Reading an antibody interface with chorismate mutase

The target is chorismate mutase from Paracholeplasma, possibly a single domain of it: MNKLEQARIIIDDVDQQIAELFKKRMHAVMDVLSHKIENHLPVLDSIREAQMIEKNLSRFNDDSLKAYYESFLKSILDISKAYQEDHYE

The starting binder is an antibody Fv, numbered sequentially along each chain: VH: QVQLQESGPGLVKPSETLSVTCTVSGGSISDGHRSLGWIRQPPGKGLEWIGSIYFGGIIVYNPSLKSRVTISVDTSKNQFSLKLSSVTAADTAVYYCARSTHTRKYINGGLRSTKQYHWGQGTLVTVSS VL: DIQMTQSPSTLSASVGDSVTITCRASQSVYDYLAWYQQKPGKAPKLLIYKASTLYSGVPSRFSGSGSGTEFTLTISSLQPDDFATYYCQQSYPGLKTFGQGTKLEIK

The target's site spans a helical stretch from His27 to Glu38, a loop from His40 to Leu44, and a second helical stretch from Ala82 to His87, followed by Tyr88 and Glu89. All structures and binding outcomes here are computed, not measured. Each round is compared with the reference, the best design so far. Binder residues are labelled heavy-chain or light-chain; the partners they contact belong to the target.

1. What is your call on heavy-chain Ser35→Asn: keep, cut, or indifferent? Prediction: indifferent; binding is flat. This CDR-H1 change exchanges one small polar side chain for another. Neither the starting design nor the variant settles into a reliable position on the target, so there are no contacts to compare.

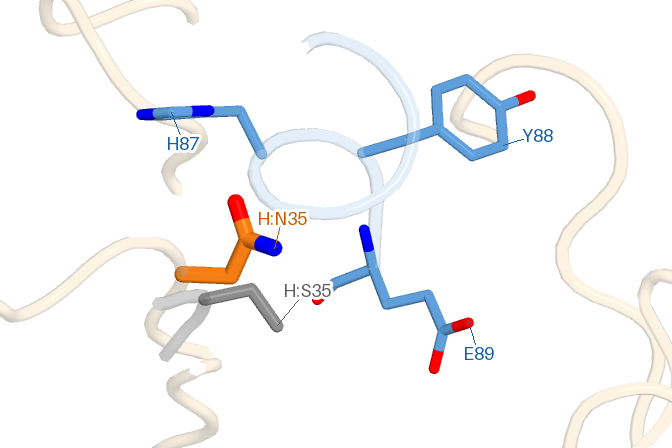
Heavy-chain Ser35→Asn, with the old side chain gray, the new one orange, and target His87, Tyr88 and Glu89 blue. Dashes in these pictures mark polar contacts in a single prediction; only those that persist from model to model count as bonds in the text.

2. Will heavy-chain Tyr117→Gln let the binder engage the target more strongly? Prediction: no, about as strongly. The tyrosine's place at the interface is uncertain, and the glutamine, in CDR-H3, only grazes Glu89. The starting design remains the reference.

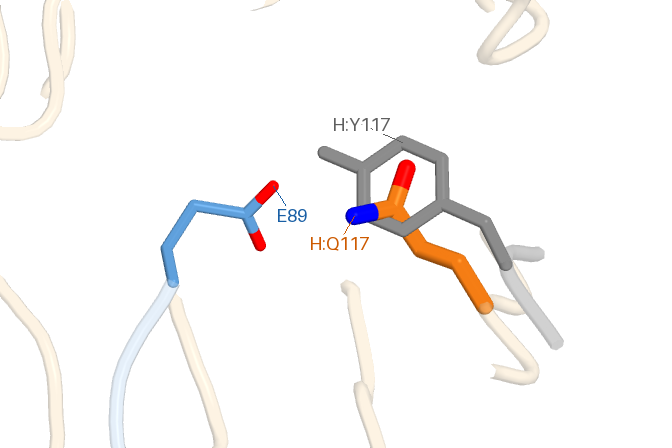
Heavy-chain Tyr117→Gln with target Glu89.

3. Do heavy-chain Gly56→Arg and light-chain Tyr30→Phe make a better or a worse binder? Prediction: a better binder. A defined interface now appears. In CDR-H2, where glycine offered no side chain, arginine lies against Met30 and forms a salt bridge with Asp31, suiting a helix that has greasy and acidic neighbours. The CDR-L1 phenylalanine rests on Leu44. Neither change can be credited alone, and both enter the reference.

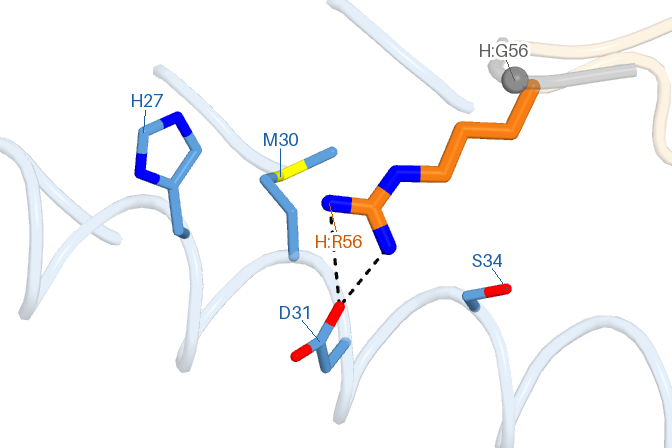
Heavy-chain Gly56→Arg with target His27, Met30, Asp31 and Ser34.

4. Do heavy-chain Arg56→Lys and Arg104→His, with light-chain Tyr32→Gly, raise binding? Prediction: they don't; binding is flat. Lysine keeps the Asp31 salt bridge but leaves Met30. In CDR-H3, histidine trades arginine's salt bridge with Asp86 for hydrogen bonds to Asp86 and the Ala82 backbone. Glycine gives up the CDR-L1 tyrosine's contacts with Leu44, Glu85 and Tyr88. Gains and losses may cancel, and the reference stands.

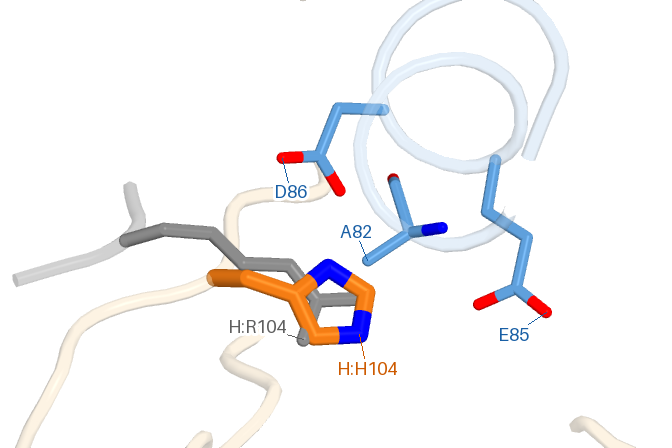
Heavy-chain Arg104→His with target Ala82, Glu85 and Asp86.

5. How does light-chain Pro93→Phe alter the interaction? Prediction: it leaves it essentially unaltered. The CDR-L3 proline only brushes His40, Leu41 and Val43. Phenylalanine sits against Pro42, and its backbone hydrogen-bonds to Tyr88, but neighbouring light-chain Tyr92 loses its bond to the Val43 backbone. This looks like an even trade, and proline stays.

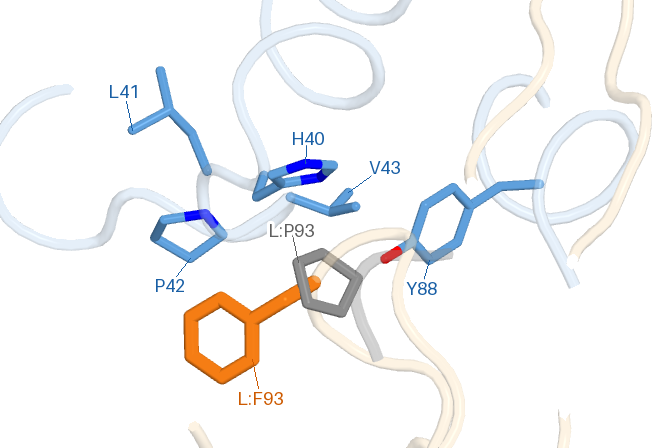
Light-chain Pro93→Phe with target His40 to Val43 and Tyr88.

6. Would swapping the reference for a variant with heavy-chain Ser100→Asn, Arg104→Asp and Lys115→Arg improve our hit? Prediction: no, a setback. With these CDR-H3 changes, the binder no longer has a dependable placement. Ser100 and Lys115 only skim Glu89 in the reference, whereas Arg104 pairs with Asp86. Putting an acid opposite that acid is the likeliest cause, though it is not tested alone.

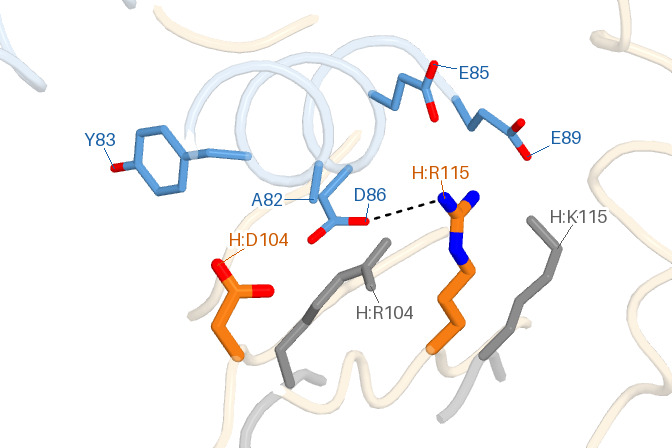
Heavy-chain Lys115→Arg and Arg104→Asp with target Ala82, Glu85, Asp86 and Glu89.

7. Keep, cut, or indifferent on light-chain Tyr49→Phe? Prediction: indifferent; binding is flat. This framework position makes only glancing contact with Glu89 with either ring, so the hydroxyl seems to matter little. The reference is unchanged.

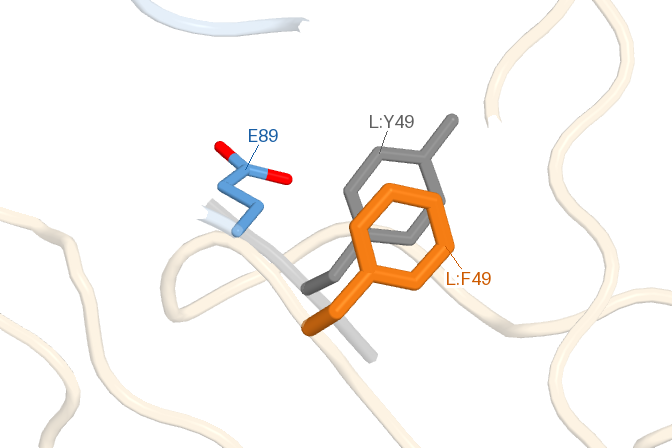
Light-chain Tyr49→Phe with target Glu89.

8. Will light-chain Phe30→Asp let the binder grip more strongly? Prediction: yes, more strongly. Aspartate abandons Leu44 and finds no lasting partner, so its own contacts do not explain the gain. Elsewhere, heavy-chain Tyr54 and Ile58 gain packing on Ile37, and heavy-chain Phe55 shifts from Ser34 to Tyr83, while heavy-chain His33 leaves Tyr83 and light-chain Tyr32 loosens from Glu85. The binder may be reseating to the benefit of CDR-H2. Asp30 is carried forward.

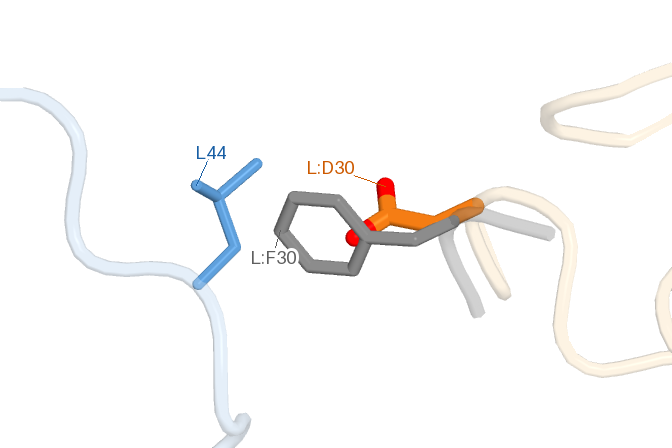
Light-chain Phe30→Asp with target Leu44.

9. Does heavy-chain Arg104→Phe make a better or a worse binder? Prediction: a worse binder. Arginine lies along Ala82 and Asp86 and forms a salt bridge with the latter; phenylalanine holds on to neither. Since histidine was tolerated amid other changes in round 4, the position appears to need a polar partner for Asp86. Arginine stays.

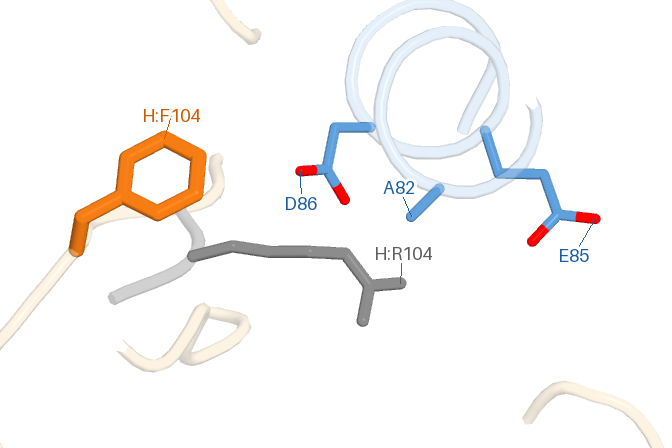
Heavy-chain Arg104→Phe with target Ala82, Glu85 and Asp86.

10. Do heavy-chain Tyr54→Phe and Ile58→Val raise binding? Prediction: they don't; they lower it. Both changes trim CDR-H2. Without its hydroxyl, the ring keeps Ile37 and Tyr88 but loses Glu89, and the shorter valine keeps Ile37 and Glu38 but loses Ser34. Hydrogen bonds from heavy-chain Arg56 to Ser34 and from the heavy-chain Gly32 backbone to His87 also disappear. The fit probably loosens, though the blame cannot be divided, and both changes are dropped.

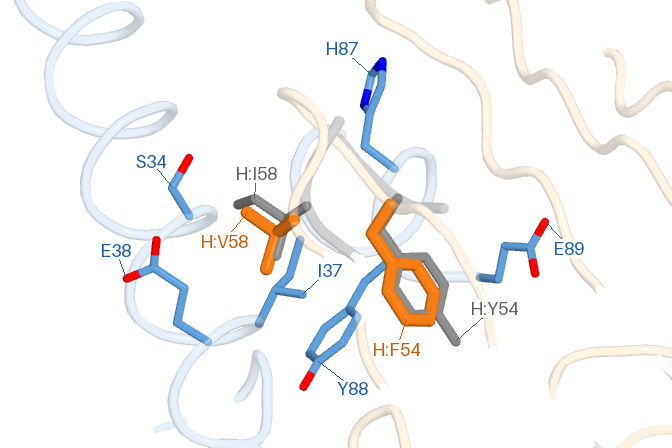
Heavy-chain Tyr54→Phe and Ile58→Val with target Ser34, Ile37, Glu38, Tyr88 and Glu89.

11. What does heavy-chain Phe55→Leu do to the interaction? Prediction: the interaction is diminished. Phenylalanine spans both target helices, touching Met30 and Leu33 on one and Tyr83 and His87 on the other. Leucine no longer reaches Tyr83, heavy-chain Ile58 slips off Ile37, and the same hydrogen bonds vanish as in round 10. Hydrophobicity alone seems insufficient here without a ring's breadth, and phenylalanine stays.

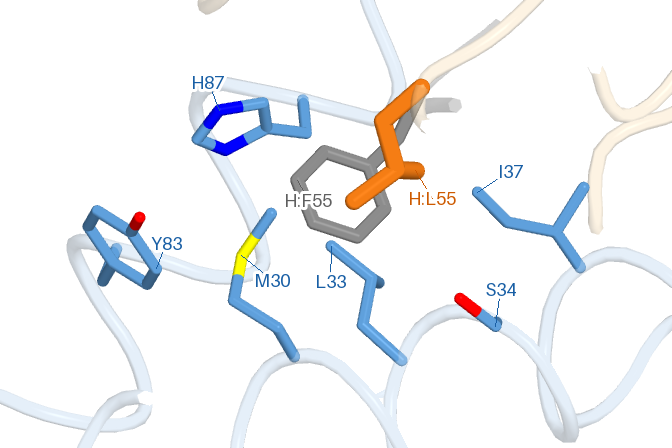
Heavy-chain Phe55→Leu with target Met30, Leu33, Tyr83 and His87.

12. Would adopting light-chain Tyr32→Phe, Lys50→Gly and Ser91→Pro improve our hit? Prediction: no, a setback. Phenylalanine presses on Val43, Glu85 and Tyr88, where tyrosine made only light contact, and proline reaches Glu89, where serine had no regular partner. But glycine removes the CDR-L2 salt bridge to Glu85, and light-chain Asp31 ends up near that like charge. Heavy-chain Phe55 also leaves Tyr83. These losses plausibly outweigh the new packing, and the reference stands.

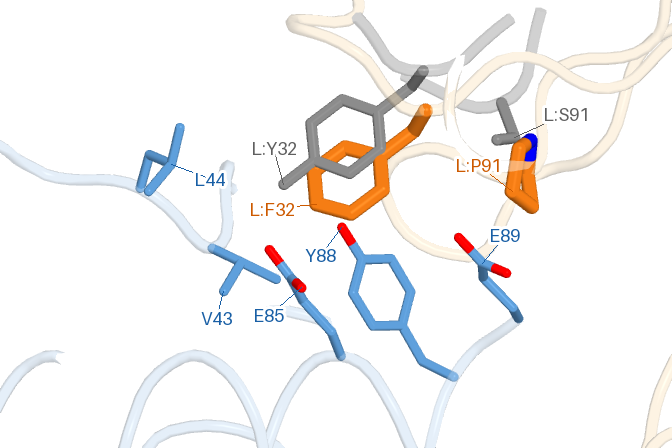
Light-chain Tyr32→Phe and Ser91→Pro with target Val43, Glu85, Tyr88 and Glu89.

13. What is your call on light-chain Pro93→Val: keep, cut, or indifferent? Prediction: keep; binding improves. In the current reference, proline already nestles against His40, Leu41, Pro42 and Tyr88. Valine retains the contacts with the first three and the backbone hydrogen bond to Tyr88, but no longer packs on Tyr88. The contacts do not account for the improvement. A compact side chain without proline's constraint may suit this loop, as bulky phenylalanine brought no gain on an earlier reference. Val93 is carried forward.

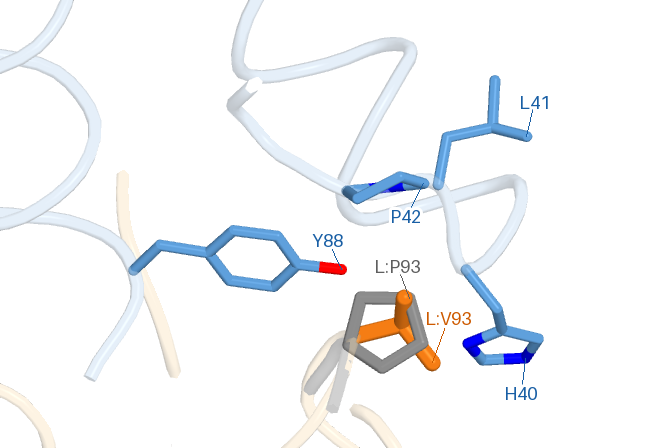
Light-chain Pro93→Val with target His40, Leu41, Pro42 and Tyr88.

14. Will heavy-chain Ser35→Ile, with light-chain Gly94→Ser and Leu95→Ile, let the binder engage more strongly? Prediction: yes, more strongly. Heavy-chain Ile35 exchanges serine's hydrogen bond to the Glu89 backbone for packing across His87, Tyr88 and Glu89. Light-chain Ser94, replacing a glycine that merely skirted Tyr88, hydrogen-bonds to His40 and the Ile37 backbone. Light-chain Ile95 rests on His40 as leucine did. The hydrogen bond to Tyr88 from light-chain Val93 gives way to one from light-chain Lys96. Better filling and new polar contacts may both contribute, and all three changes enter the reference together.

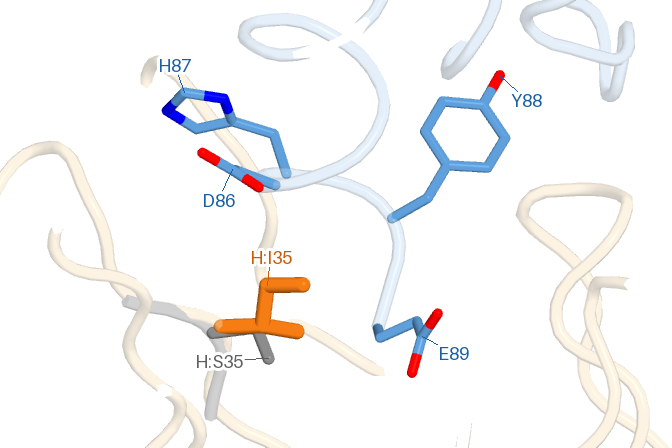
Heavy-chain Ser35→Ile with target Asp86, His87, Tyr88 and Glu89.

15. Do heavy-chain Phe55→Tyr and light-chain Lys50→Trp and Ile95→Leu make a better or a worse binder? Prediction: neither; it stays comparable. Tyrosine keeps Met30, Leu33 and His87 and meets Tyr83 through a hydrogen bond instead of packing. Tryptophan forfeits the Glu85 salt bridge, and leucine still touches His40. New hydrogen bonds to Glu89 from heavy-chain His102 and light-chain Ser91 may compensate, so the salt bridge seems replaceable. The reference is retained.

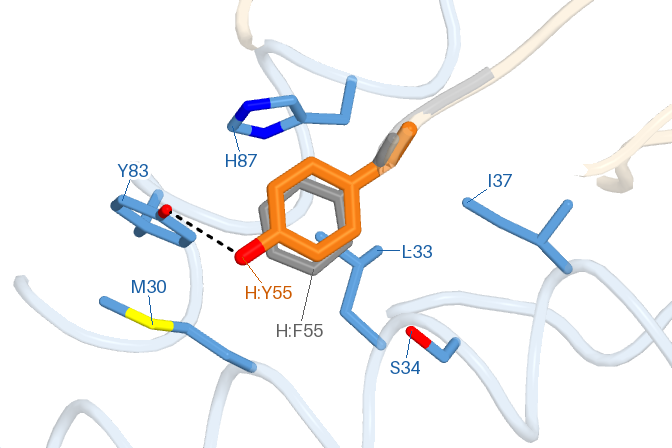
Heavy-chain Phe55→Tyr with target Met30, Leu33, Tyr83 and His87.

16. Does heavy-chain Ser113→Arg raise binding? Prediction: it doesn't; binding is flat. The CDR-H3 serine hardly reaches Asp86, while arginine forms a salt bridge with it. However, heavy-chain Arg104 already pairs with that acid, so another partner may add little, and heavy-chain Gly32 loses its backbone bond to His87. Serine stays.

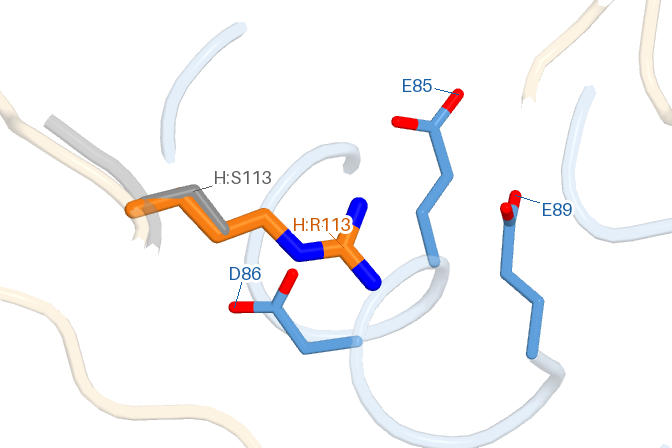
Heavy-chain Ser113→Arg with target Glu85, Asp86 and Glu89.

The best design overall comes from round 14. It carries heavy-chain Ser35→Ile and Gly56→Arg and light-chain Tyr30→Asp, Pro93→Val, Gly94→Ser and Leu95→Ile. It is predicted to bind far better than the start, with a confidently modelled interface.

Its sequence is: VH: QVQLQESGPGLVKPSETLSVTCTVSGGSISDGHRILGWIRQPPGKGLEWIGSIYFRGIIVYNPSLKSRVTISVDTSKNQFSLKLSSVTAADTAVYYCARSTHTRKYINGGLRSTKQYHWGQGTLVTVSS VL: DIQMTQSPSTLSASVGDSVTITCRASQSVDDYLAWYQQKPGKAPKLLIYKASTLYSGVPSRFSGSGSGTEFTLTISSLQPDDFATYYCQQSYVSIKTFGQGTKLEIK

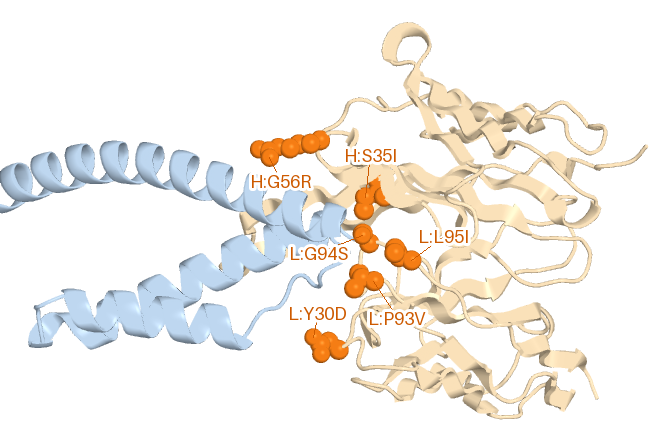
The whole final complex, with the target pale blue, the binder pale orange and side chains that differ from the start as orange spheres.

The predictions favor a binder that fills the surface between the target's helices and meets the surrounding acids with basic or polar groups. On the heavy chain, that means an aromatic ring at 55 spanning Met30, Leu33, Tyr83 and His87, with Tyr54 and Ile58 against Ile37 and Ile35 against the target's tail. Heavy-chain Arg56 pairs with Asp31, Arg104 with Asp86 and Lys115 with Glu89, while light-chain Lys50 serves Glu85. Around His40, the predictions favor compact light-chain residues: hydrophobic at 93 and 95, with a hydrogen-bonding serine at 94. At light-chain 30, aspartate is preferred to phenylalanine despite having no steady contact.

They argue against a nonpolar ring, and probably an acid, at heavy-chain 104, against shrinking the CDR-H2 packing residues, and against expecting much from extra charge beside an acid that already has a partner.